Biochemist: The target is a bacterial DUF4399 domain-containing protein, and the binder is a nanobody. Each chain is numbered sequentially from its first residue as shown.

Target sequence: MFMRRIILVASLGSISLASCGGEERGRTPASMSAGEHSGPPQVLIVEPADGDTVVGPAVTVRLQAHGLAIVPAGDTTPNSGHHHLFLDRDITPAGTPIPTEPGHIVHLGTGGDTYTFDSVAPGPHRLIAVVGDAVHVPLNPWVVDTVHFVVRAP

Starting nanobody: QVKLQESGGGLVQPGGSLRLSCASSVPLSDFSVFGWYRQAPGKQRELVAGISETGGTLYADSVKGRFTISRDDAKNTVFLQMNSLTTEDTAVYYCNALKERGDGYLSYWGQGTQVTVSS

Predicted starting complex, target first:
Amino acid sequence: MFMRRIILVASLGSISLASCGGEERGRTPASMSAGEHSGPPQVLIVEPADGDTVVGPAVTVRLQAHGLAIVPAGDTTPNSGHHHLFLDRDITPAGTPIPTEPGHIVHLGTGGDTYTFDSVAPGPHRLIAVVGDAVHVPLNPWVVDTVHFVVRAP
Amino acid sequence: QVKLQESGGGLVQPGGSLRLSCASSVPLSDFSVFGWYRQAPGKQRELVAGISETGGTLYADSVKGRFTISRDDAKNTVFLQMNSLTTEDTAVYYCNALKERGDGYLSYWGQGTQVTVSS
């Protein structure tokens, strides 16, 4: 079951390492870096999923990003950013730093992809994820996802 | 006490140049990143340029190739060199410094300096 996949991974790893390092124009096309993610930039709230019911009061948020690198705040690497979360708040204007508001507007400044809101009331909620740049300004074009979920008391 | 003071604004003709300065009352290394922002009448404040502690830079698309952000840590000063100015660059320009704090940050703003591009 998993044995065939382990064998395939082992054979691919050794050959790919030998070809790494060649670069024609200051880039290595044979090596795929985290900053060269294929496809347009995208963020997804994978937990809670849209329409989920969650047993509160803690709500753990898990995020995935595609087409860009997720880095710590203050890192100016091109095609990168870090996650910001809006719990029951509207997004803020483009071109200006996303504020912080404990329990509602937070950012994952270490470059993480998981955050827990400790005290979320029972009932319906909206969560918006926005990727911000090194200075906490939303990326342009926007990299955003929205989910609606319900919290139940234990 | 952190204080940021902008200078170097003024009136300039289209195609001209200005250099803005942002003097910090504390070492620049106290902050993770500096930014220049601008606000034109009736518009939202918007990012113009940023510079990290390690010297990495970022720019708004509207200013790429015309503006250069830099820092001089010995003088506790961040600069914005603005070339090939147009009337769309008319705004109050603000210096900003950010200090990371867990799941938030501390933000420090200067008072702003007016840049007017007019023939």

Every structure and every binding effect we discuss is a computed prediction, not a measurement.

The first design makes two replacements side by side in CDR3, G104→L and Y105→W. How does it fare against the starting nanobody?

Structural biologist: It ranks far lower, so the starting nanobody remains the current lead. In the lead, the side chain of Y105 hydrogen-bonds to the backbone of the target's I98 and rests against the target's T100, H107 and H136. G104 only grazes T100 and H107. With both replacements in place, the model can't settle on how the nanobody docks, so there are no new contacts to read. Tryptophan is bulkier than tyrosine and lacks its hydroxyl, which may be part of the problem, but the pair can't be separated here.

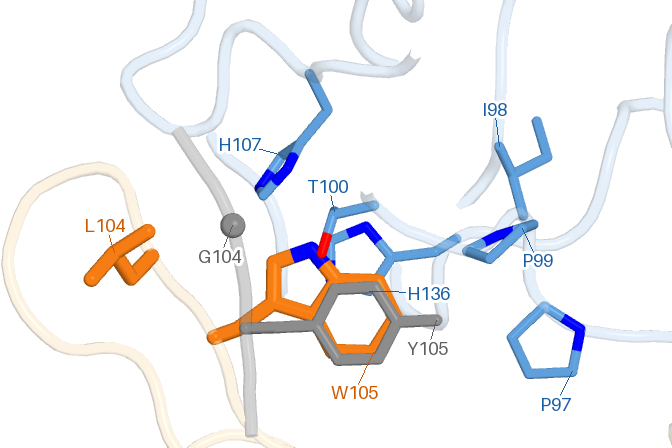
Y105→W and G104→L, with the old side chains in gray, the new ones in orange, and the target's P97, I98, P99, T100, H107 and H136 in blue. Only one of the repeated predictions is pictured each time, with dashes for its possible hydrogen bonds; the text counts only contacts that most of the models share.

Biochemist: The second design pairs T57→S in CDR2 with G102→M in CDR3. Both residues sit at the margin of the interface. What does the prediction say?

Structural biologist: Predicted binding is weaker, and the current lead stays as it is. Before the change, T57 lightly meets the target's T76, and G102 lightly meets the target's H107. Afterward the model gives no reliable placement for either new residue. T57→S is a mild change that keeps the hydroxyl, whereas G102→M puts a long side chain where there was none. That might make the methionine the likelier culprit, but the two are never tested apart.

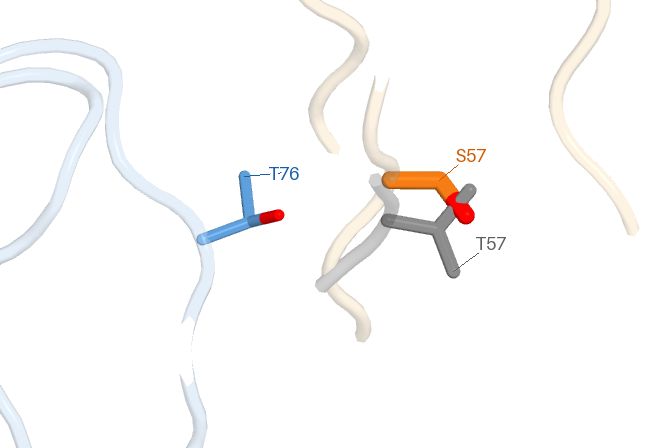
T57→S beside the target's T76.

Biochemist: The third design has a single replacement, G104→A. That adds just one methyl group in CDR3. Does the position notice?

Structural biologist: Very much so: the design comes out far behind in the prediction, and G104 stays in the lead. Glycine here has only slight contact with the target's T100 and H107, so little direct binding is at stake. Even so, the model loses confidence in the whole arrangement once alanine is there. Glycine is the most flexible residue, and the loop may depend on that freedom. Because this replacement is made alone, the drop belongs to it.

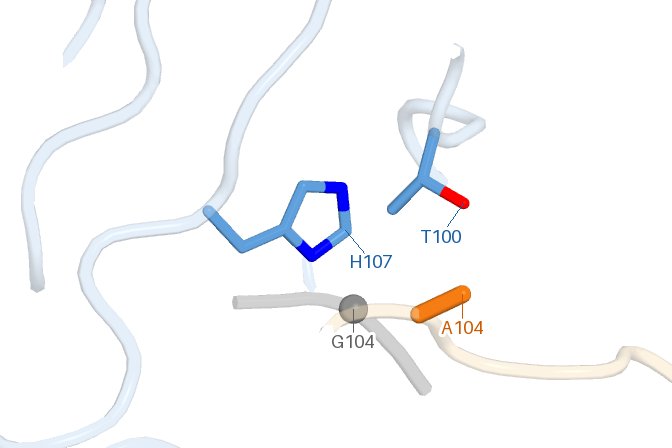
G104→A near the target's T100 and H107.

Biochemist: The fourth design returns to the same two neighbors with G104→P and Y105→H. Histidine is still aromatic and polar. Is that enough?

Structural biologist: No, this one is expected to be a much weaker binder, and neither replacement is carried forward. The lead's Y105 provides the side-chain hydrogen bond to the backbone of the target's I98, along with packing against T100, H107 and H136. The variant has no dependable docked position, so we can't see what H105 would do instead. Proline is the most rigid residue, the opposite of the glycine it replaces, which may well hurt. The share due to histidine is unknown.

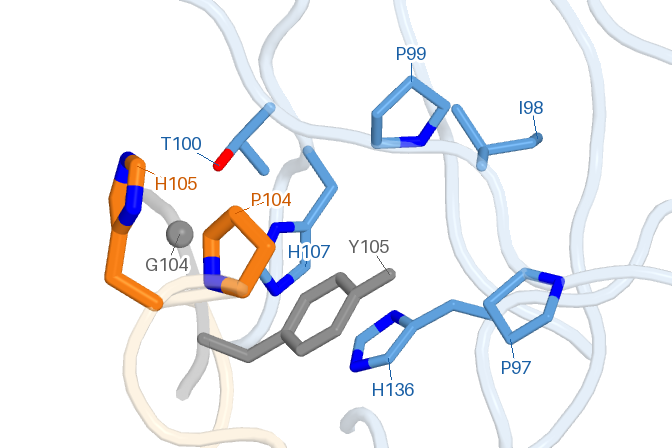
Y105→H and G104→P, with the target's P97, I98, P99, T100, H107 and H136.

Biochemist: The fifth design changes L98→S and Y105→Q, both in CDR3. Each new side chain is polar. What happens?

Structural biologist: It ranks far worse than the current lead, which is unchanged. L98 starts out packed against the target's V135 and H136, while Y105 makes the contacts we've just covered. In the variant, neither position can be placed with any certainty. The likely reason is lost packing, since serine is small and polar and glutamine has no aromatic ring. Which loss matters more can't be told from this pair.

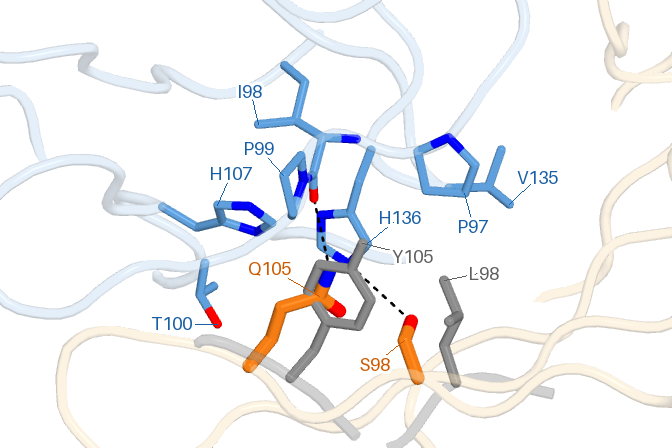
Y105→Q and L98→S, with the target's P97, I98, P99, T100, H107, V135 and H136.

Biochemist: The sixth design trims two side chains: V33→A in CDR1 and E100→D in CDR3. V33 packs on the target's V135, and E100 hydrogen-bonds to the target's H107 and H136. What is the effect?

Structural biologist: The design ranks higher, so both A33 and D100 enter the current lead. The contacts don't explain it. A33 has only a light touch on V135, and D100 gives up both hydrogen bonds, keeping just a slight contact with H136. On paper the interface has lost something at each position. With two changes made together, we can't yet say which one helps, or whether one is masking a cost from the other.

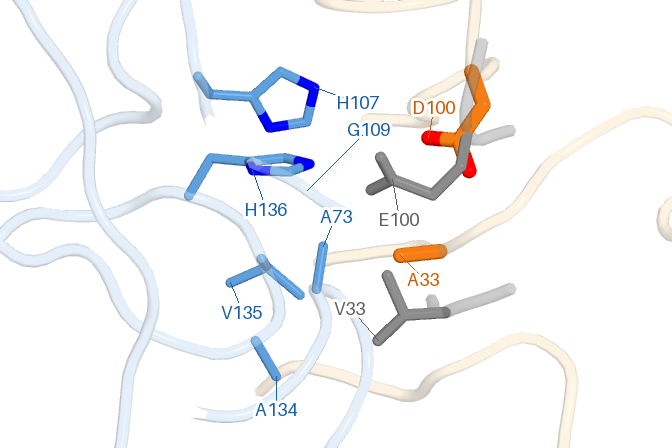
E100→D and V33→A, with the target's A73, H107, G109, A134, V135 and H136.

Biochemist: Working from that new lead, the seventh design combines S52→G in CDR2 with G104→N in CDR3. S52 packs on the target's G74. Does asparagine find a use at 104?

Structural biologist: It does find contacts, yet the design ranks lower and the lead is kept. N104 packs on the target's T100, and its backbone hydrogen-bonds to H107. The backbone of T57 also gains a hydrogen bond to T76. Against that, G52 keeps only marginal contact with G74 and T76, Y37 no longer packs on T96, and the backbone of Y105 loses a hydrogen bond to T100. The gains evidently don't make up for the rest, though the prediction doesn't say which change costs most.

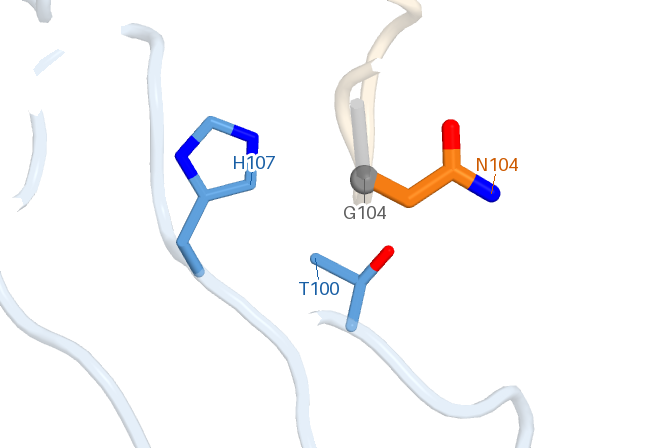
G104→N near the target's T100 and H107.

Biochemist: The eighth design keeps S52→G but pairs it with T57→K, also in CDR2. Can a lysine reach something new?

Structural biologist: Not in the model. The design is predicted to bind less well than the current lead, so both replacements are dropped. G52 has no lasting contact with the target, where S52 had packed on G74. K57 brushes the target's T76 much as T57 did, so its length and positive charge bring no visible new partner. Losing the serine side chain may account for some of the drop, but the lysine can't be cleared of blame.

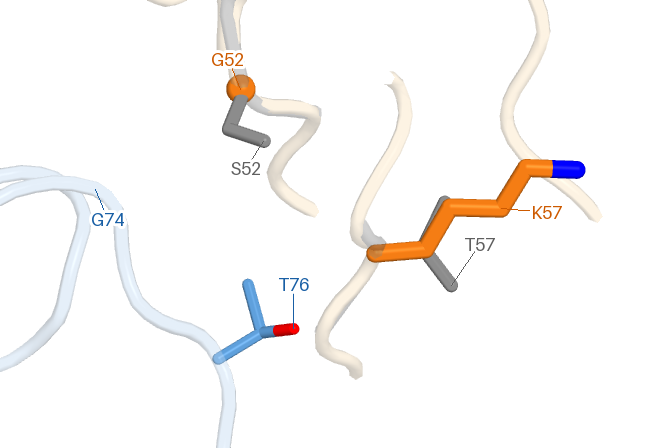
S52→G and T57→K, with the target's G74 and T76.

Biochemist: The ninth design makes T57→I in CDR2 and L98→V in CDR3. Valine is still greasy, only shorter than leucine. How does this one rank?

Structural biologist: Far below the current lead, which doesn't change. In that lead, L98 packs on the target's P97, V135 and H136, and T57 sits lightly against T76. The variant's docking is too uncertain to show what replaces those contacts. Valine's shorter side chain may fill the space less well, and isoleucine swaps a polar group for a greasy one. Either could be responsible.

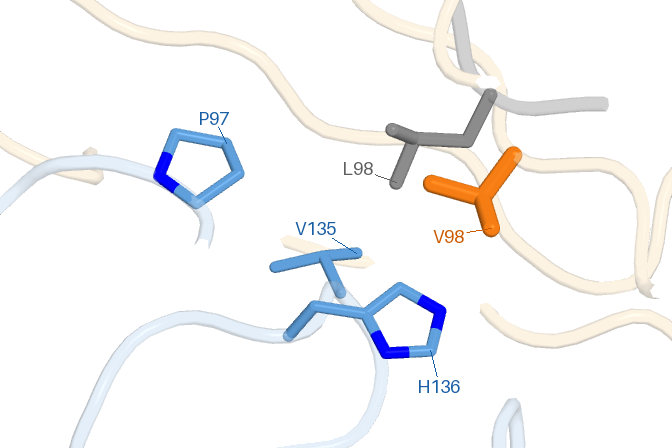
L98→V, with the target's P97, V135 and H136.

Biochemist: The tenth design is a single replacement, D100→E, which puts the original glutamate back while A33 stays. Where does it land?

Structural biologist: It comes out ahead in the prediction and becomes the current lead, with A33 and E100 together. E100 regains its hydrogen bonds to the target's H107 and H136. Aspartate carries the same charge, so the extra length of glutamate is the probable advantage. Nearby, D103 now packs on V106 and its backbone hydrogen-bonds to H107, while T57's backbone bonds to T76. Some contacts go: Y37 with T96, S52 with G74, and the backbone of Y105 with T100.

This also settles the sixth design. The lead now differs from the starting nanobody only by V33→A and outranks it, so that replacement is favorable by itself in the prediction.

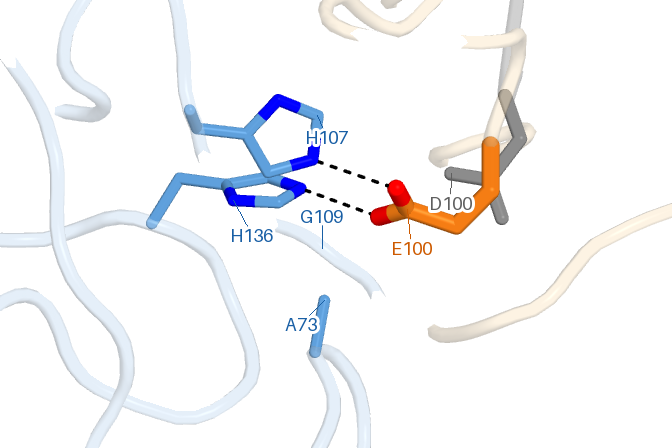
D100→E, with the target's A73, H107, G109 and H136.

Biochemist: The eleventh design makes L58→F in CDR2 and L98→R in CDR3. One replacement adds an aromatic ring, the other a positive charge. What comes of them?

Structural biologist: Predicted binding is much weaker, and the lead holds. L58 had packed on the target's D133 and A134, and L98 on V135 and H136. The model doesn't commit to a docked arrangement for the variant. A charged arginine is a poor substitute for leucine against a valine, which is a plausible reason, but phenylalanine's contribution stays hidden.

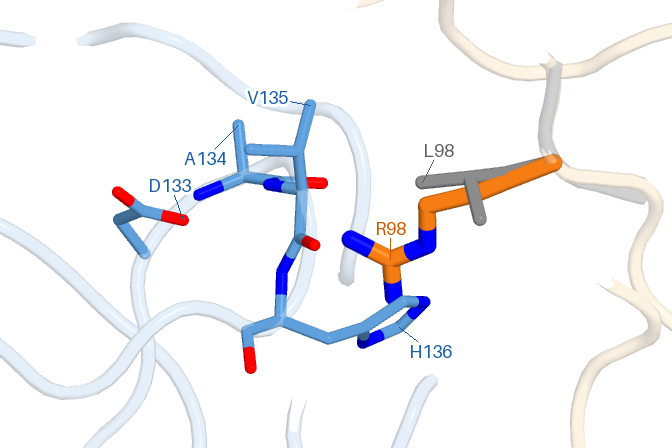
L98→R, with the target's D133, A134, V135 and H136.

Biochemist: The twelfth design changes L58 alone, to aspartate. What does a negative charge do there?

Structural biologist: It drops the design far down the ranking, so L58 stays. Leucine packs on the target's D133 and A134, and the variant has no trustworthy placement to compare. The chemistry offers a simple inference: aspartate gives up the greasy surface and brings a negative charge toward D133, which is also acidic. As a lone replacement, it shows clearly that the prediction is sensitive to this position.

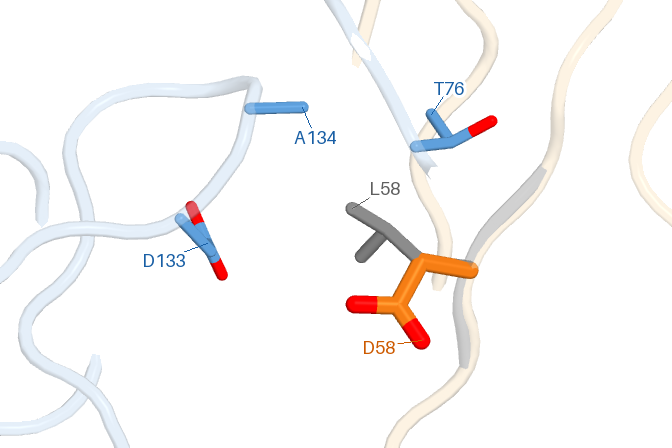
L58→D, with the target's T76, D133 and A134.

Biochemist: The thirteenth design joins L58→Y in CDR2 with Y105→G in CDR3, so one tyrosine appears and another vanishes. Is that a fair trade?

Structural biologist: The prediction says not: this is expected to be a far weaker binder than the current lead. Y105 had its side-chain hydrogen bond to the backbone of the target's I98 and packed on I98, T100 and H136. Glycine has no side chain to do either job, a likely reason for the fall. Whether Y58 could stand in for leucine against D133 and A134 remains open, because the model is unsure of the variant's docking.

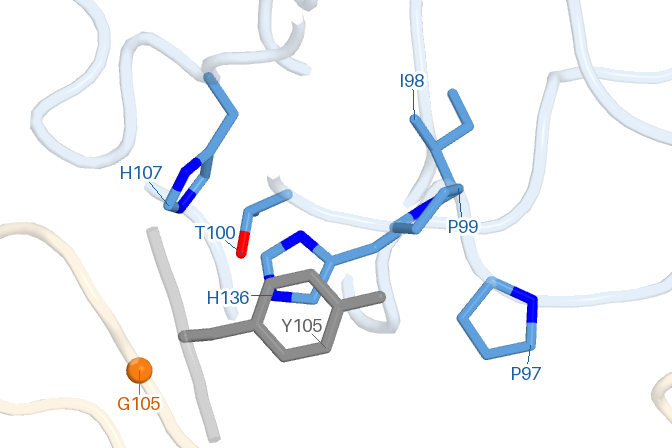
Y105→G, with the target's P97, I98, P99, T100, H107 and H136.

Biochemist: The fourteenth design has L98→Y and Y105→F, both in CDR3. Phenylalanine keeps the ring and drops only the hydroxyl. Does the ring suffice?

Structural biologist: Not in this pairing, which ranks far worse and leaves the lead untouched. F105 can't make the side-chain hydrogen bond that Y105 makes to the backbone of the target's I98, and that may matter. But L98, which packs on V135 and H136, also becomes a larger, more polar tyrosine. With no firm placement for the variant, the two effects can't be untangled.

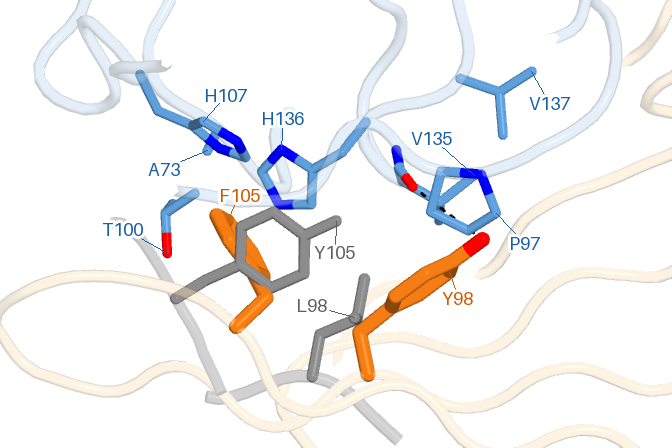
Y105→F and L98→Y, with the target's A73, P97, T100, H107, V135, H136 and V137.

Biochemist: The fifteenth design is another single replacement, G56→Q in CDR2. G56 only skims the target's T76. Could a longer side chain do more?

Structural biologist: Apparently not: the design falls far behind the current lead, and G56 is retained. The model finds no convincing placement for the glutamine, so no new contact with T76 can be claimed. A long side chain may simply be too large for a spot where glycine sits close to the target. Since nothing else changes, the loss is due to this replacement.

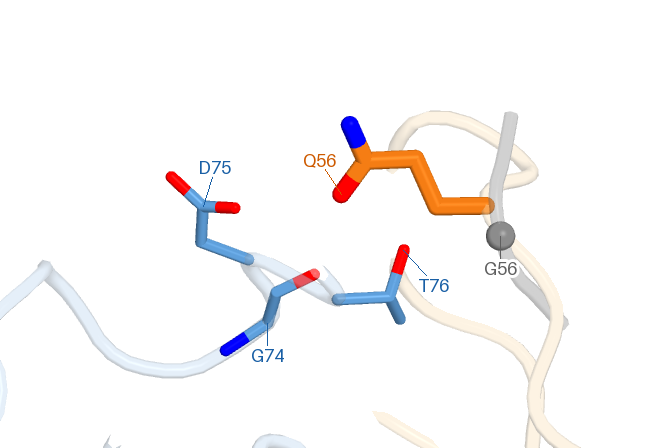
G56→Q, with the target's G74, D75 and T76.

Biochemist: The sixteenth design makes T57→A in CDR2 and L98→P in CDR3. T57's backbone hydrogen-bonds to the target's T76, and L98 packs on V135 and H136. What changes?

Structural biologist: The design ranks better, and A57 and P98 both join the lead. P98 still packs on H136 but leaves V135, and A57 keeps only a slight contact with T76. Around them CDR2 shifts its attention: S52 and L58 now pack on T76, and G56's backbone hydrogen-bonds to it, while L58 loses A134. These new contacts with T76 may underlie the gain. The credit belongs to the pair, since neither replacement is tried alone.

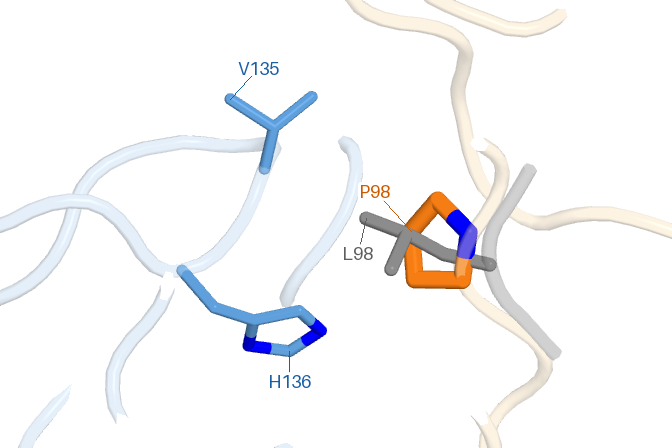
L98→P, with the target's V135 and H136.

Biochemist: So which design finishes on top, and how does it compare with the start?

Structural biologist: This last one does. It carries V33→A, T57→A and L98→P, and it ranks far higher than the starting nanobody, with a docked arrangement the model is confident about.

Final nanobody: QVKLQESGGGLVQPGGSLRLSCASSVPLSDFSAFGWYRQAPGKQRELVAGISETGGALYADSVKGRFTISRDDAKNTVFLQMNSLTTEDTAVYYCNAPKERGDGYLSYWGQGTQVTVSS

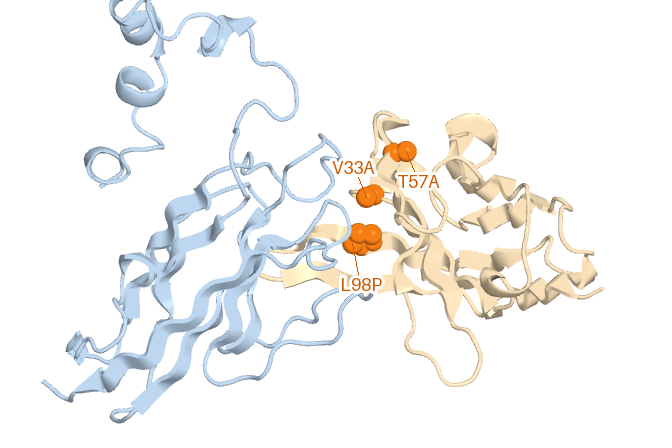
The whole final complex, with the target in pale blue, the nanobody in pale orange, and the side chains that differ from the start as orange spheres.

Biochemist: What, then, does this target want from a binder?

Structural biologist: The predictions favor a CDR3 that presents polar groups to the target's H107 and H136. At 100, an acid with glutamate's reach is preferred; aspartate ranks lower in the direct comparison. D103 hydrogen-bonds to H107 and Y115, so keeping it looks sensible, though it is never varied. At 105, tyrosine supplies both a ring and a hydroxyl. Tryptophan, histidine, glutamine, glycine and phenylalanine all rank far worse, but always alongside a second replacement.

Biochemist: And the greasy positions?

Structural biologist: L58 should stay greasy and uncharged, since aspartate alone is very costly beside D133. Phenylalanine and tyrosine also fail there, though only in pairs. At 98, serine, valine, arginine and tyrosine all sit in failed pairs, while proline sits in a successful one, so proline is the best-supported choice without being proven alone. At 33, smaller is better: alanine beats valine, for reasons the contacts don't reveal. In the framework, L47 pairs backbone to backbone with the target's G95 and packs on V135 and V137, while Y37 and W109 pack on P97. None of those three is tested, so the cautious course is to leave them alone.

Biochemist: What should a designer avoid?

Structural biologist: Filling the glycines. G104→A and G56→Q are each very costly alone, and G102→M appears in a losing pair. S52 is also worth keeping, as both designs with glycine there rank lower, though each has a second change. Position 57 is less clear: alanine is in the best design, while serine, lysine and isoleucine are in losing pairs. The broad lesson is to keep the glycines, the long acid at 100 and the tyrosine at 105, and to test paired changes singly before trusting either one.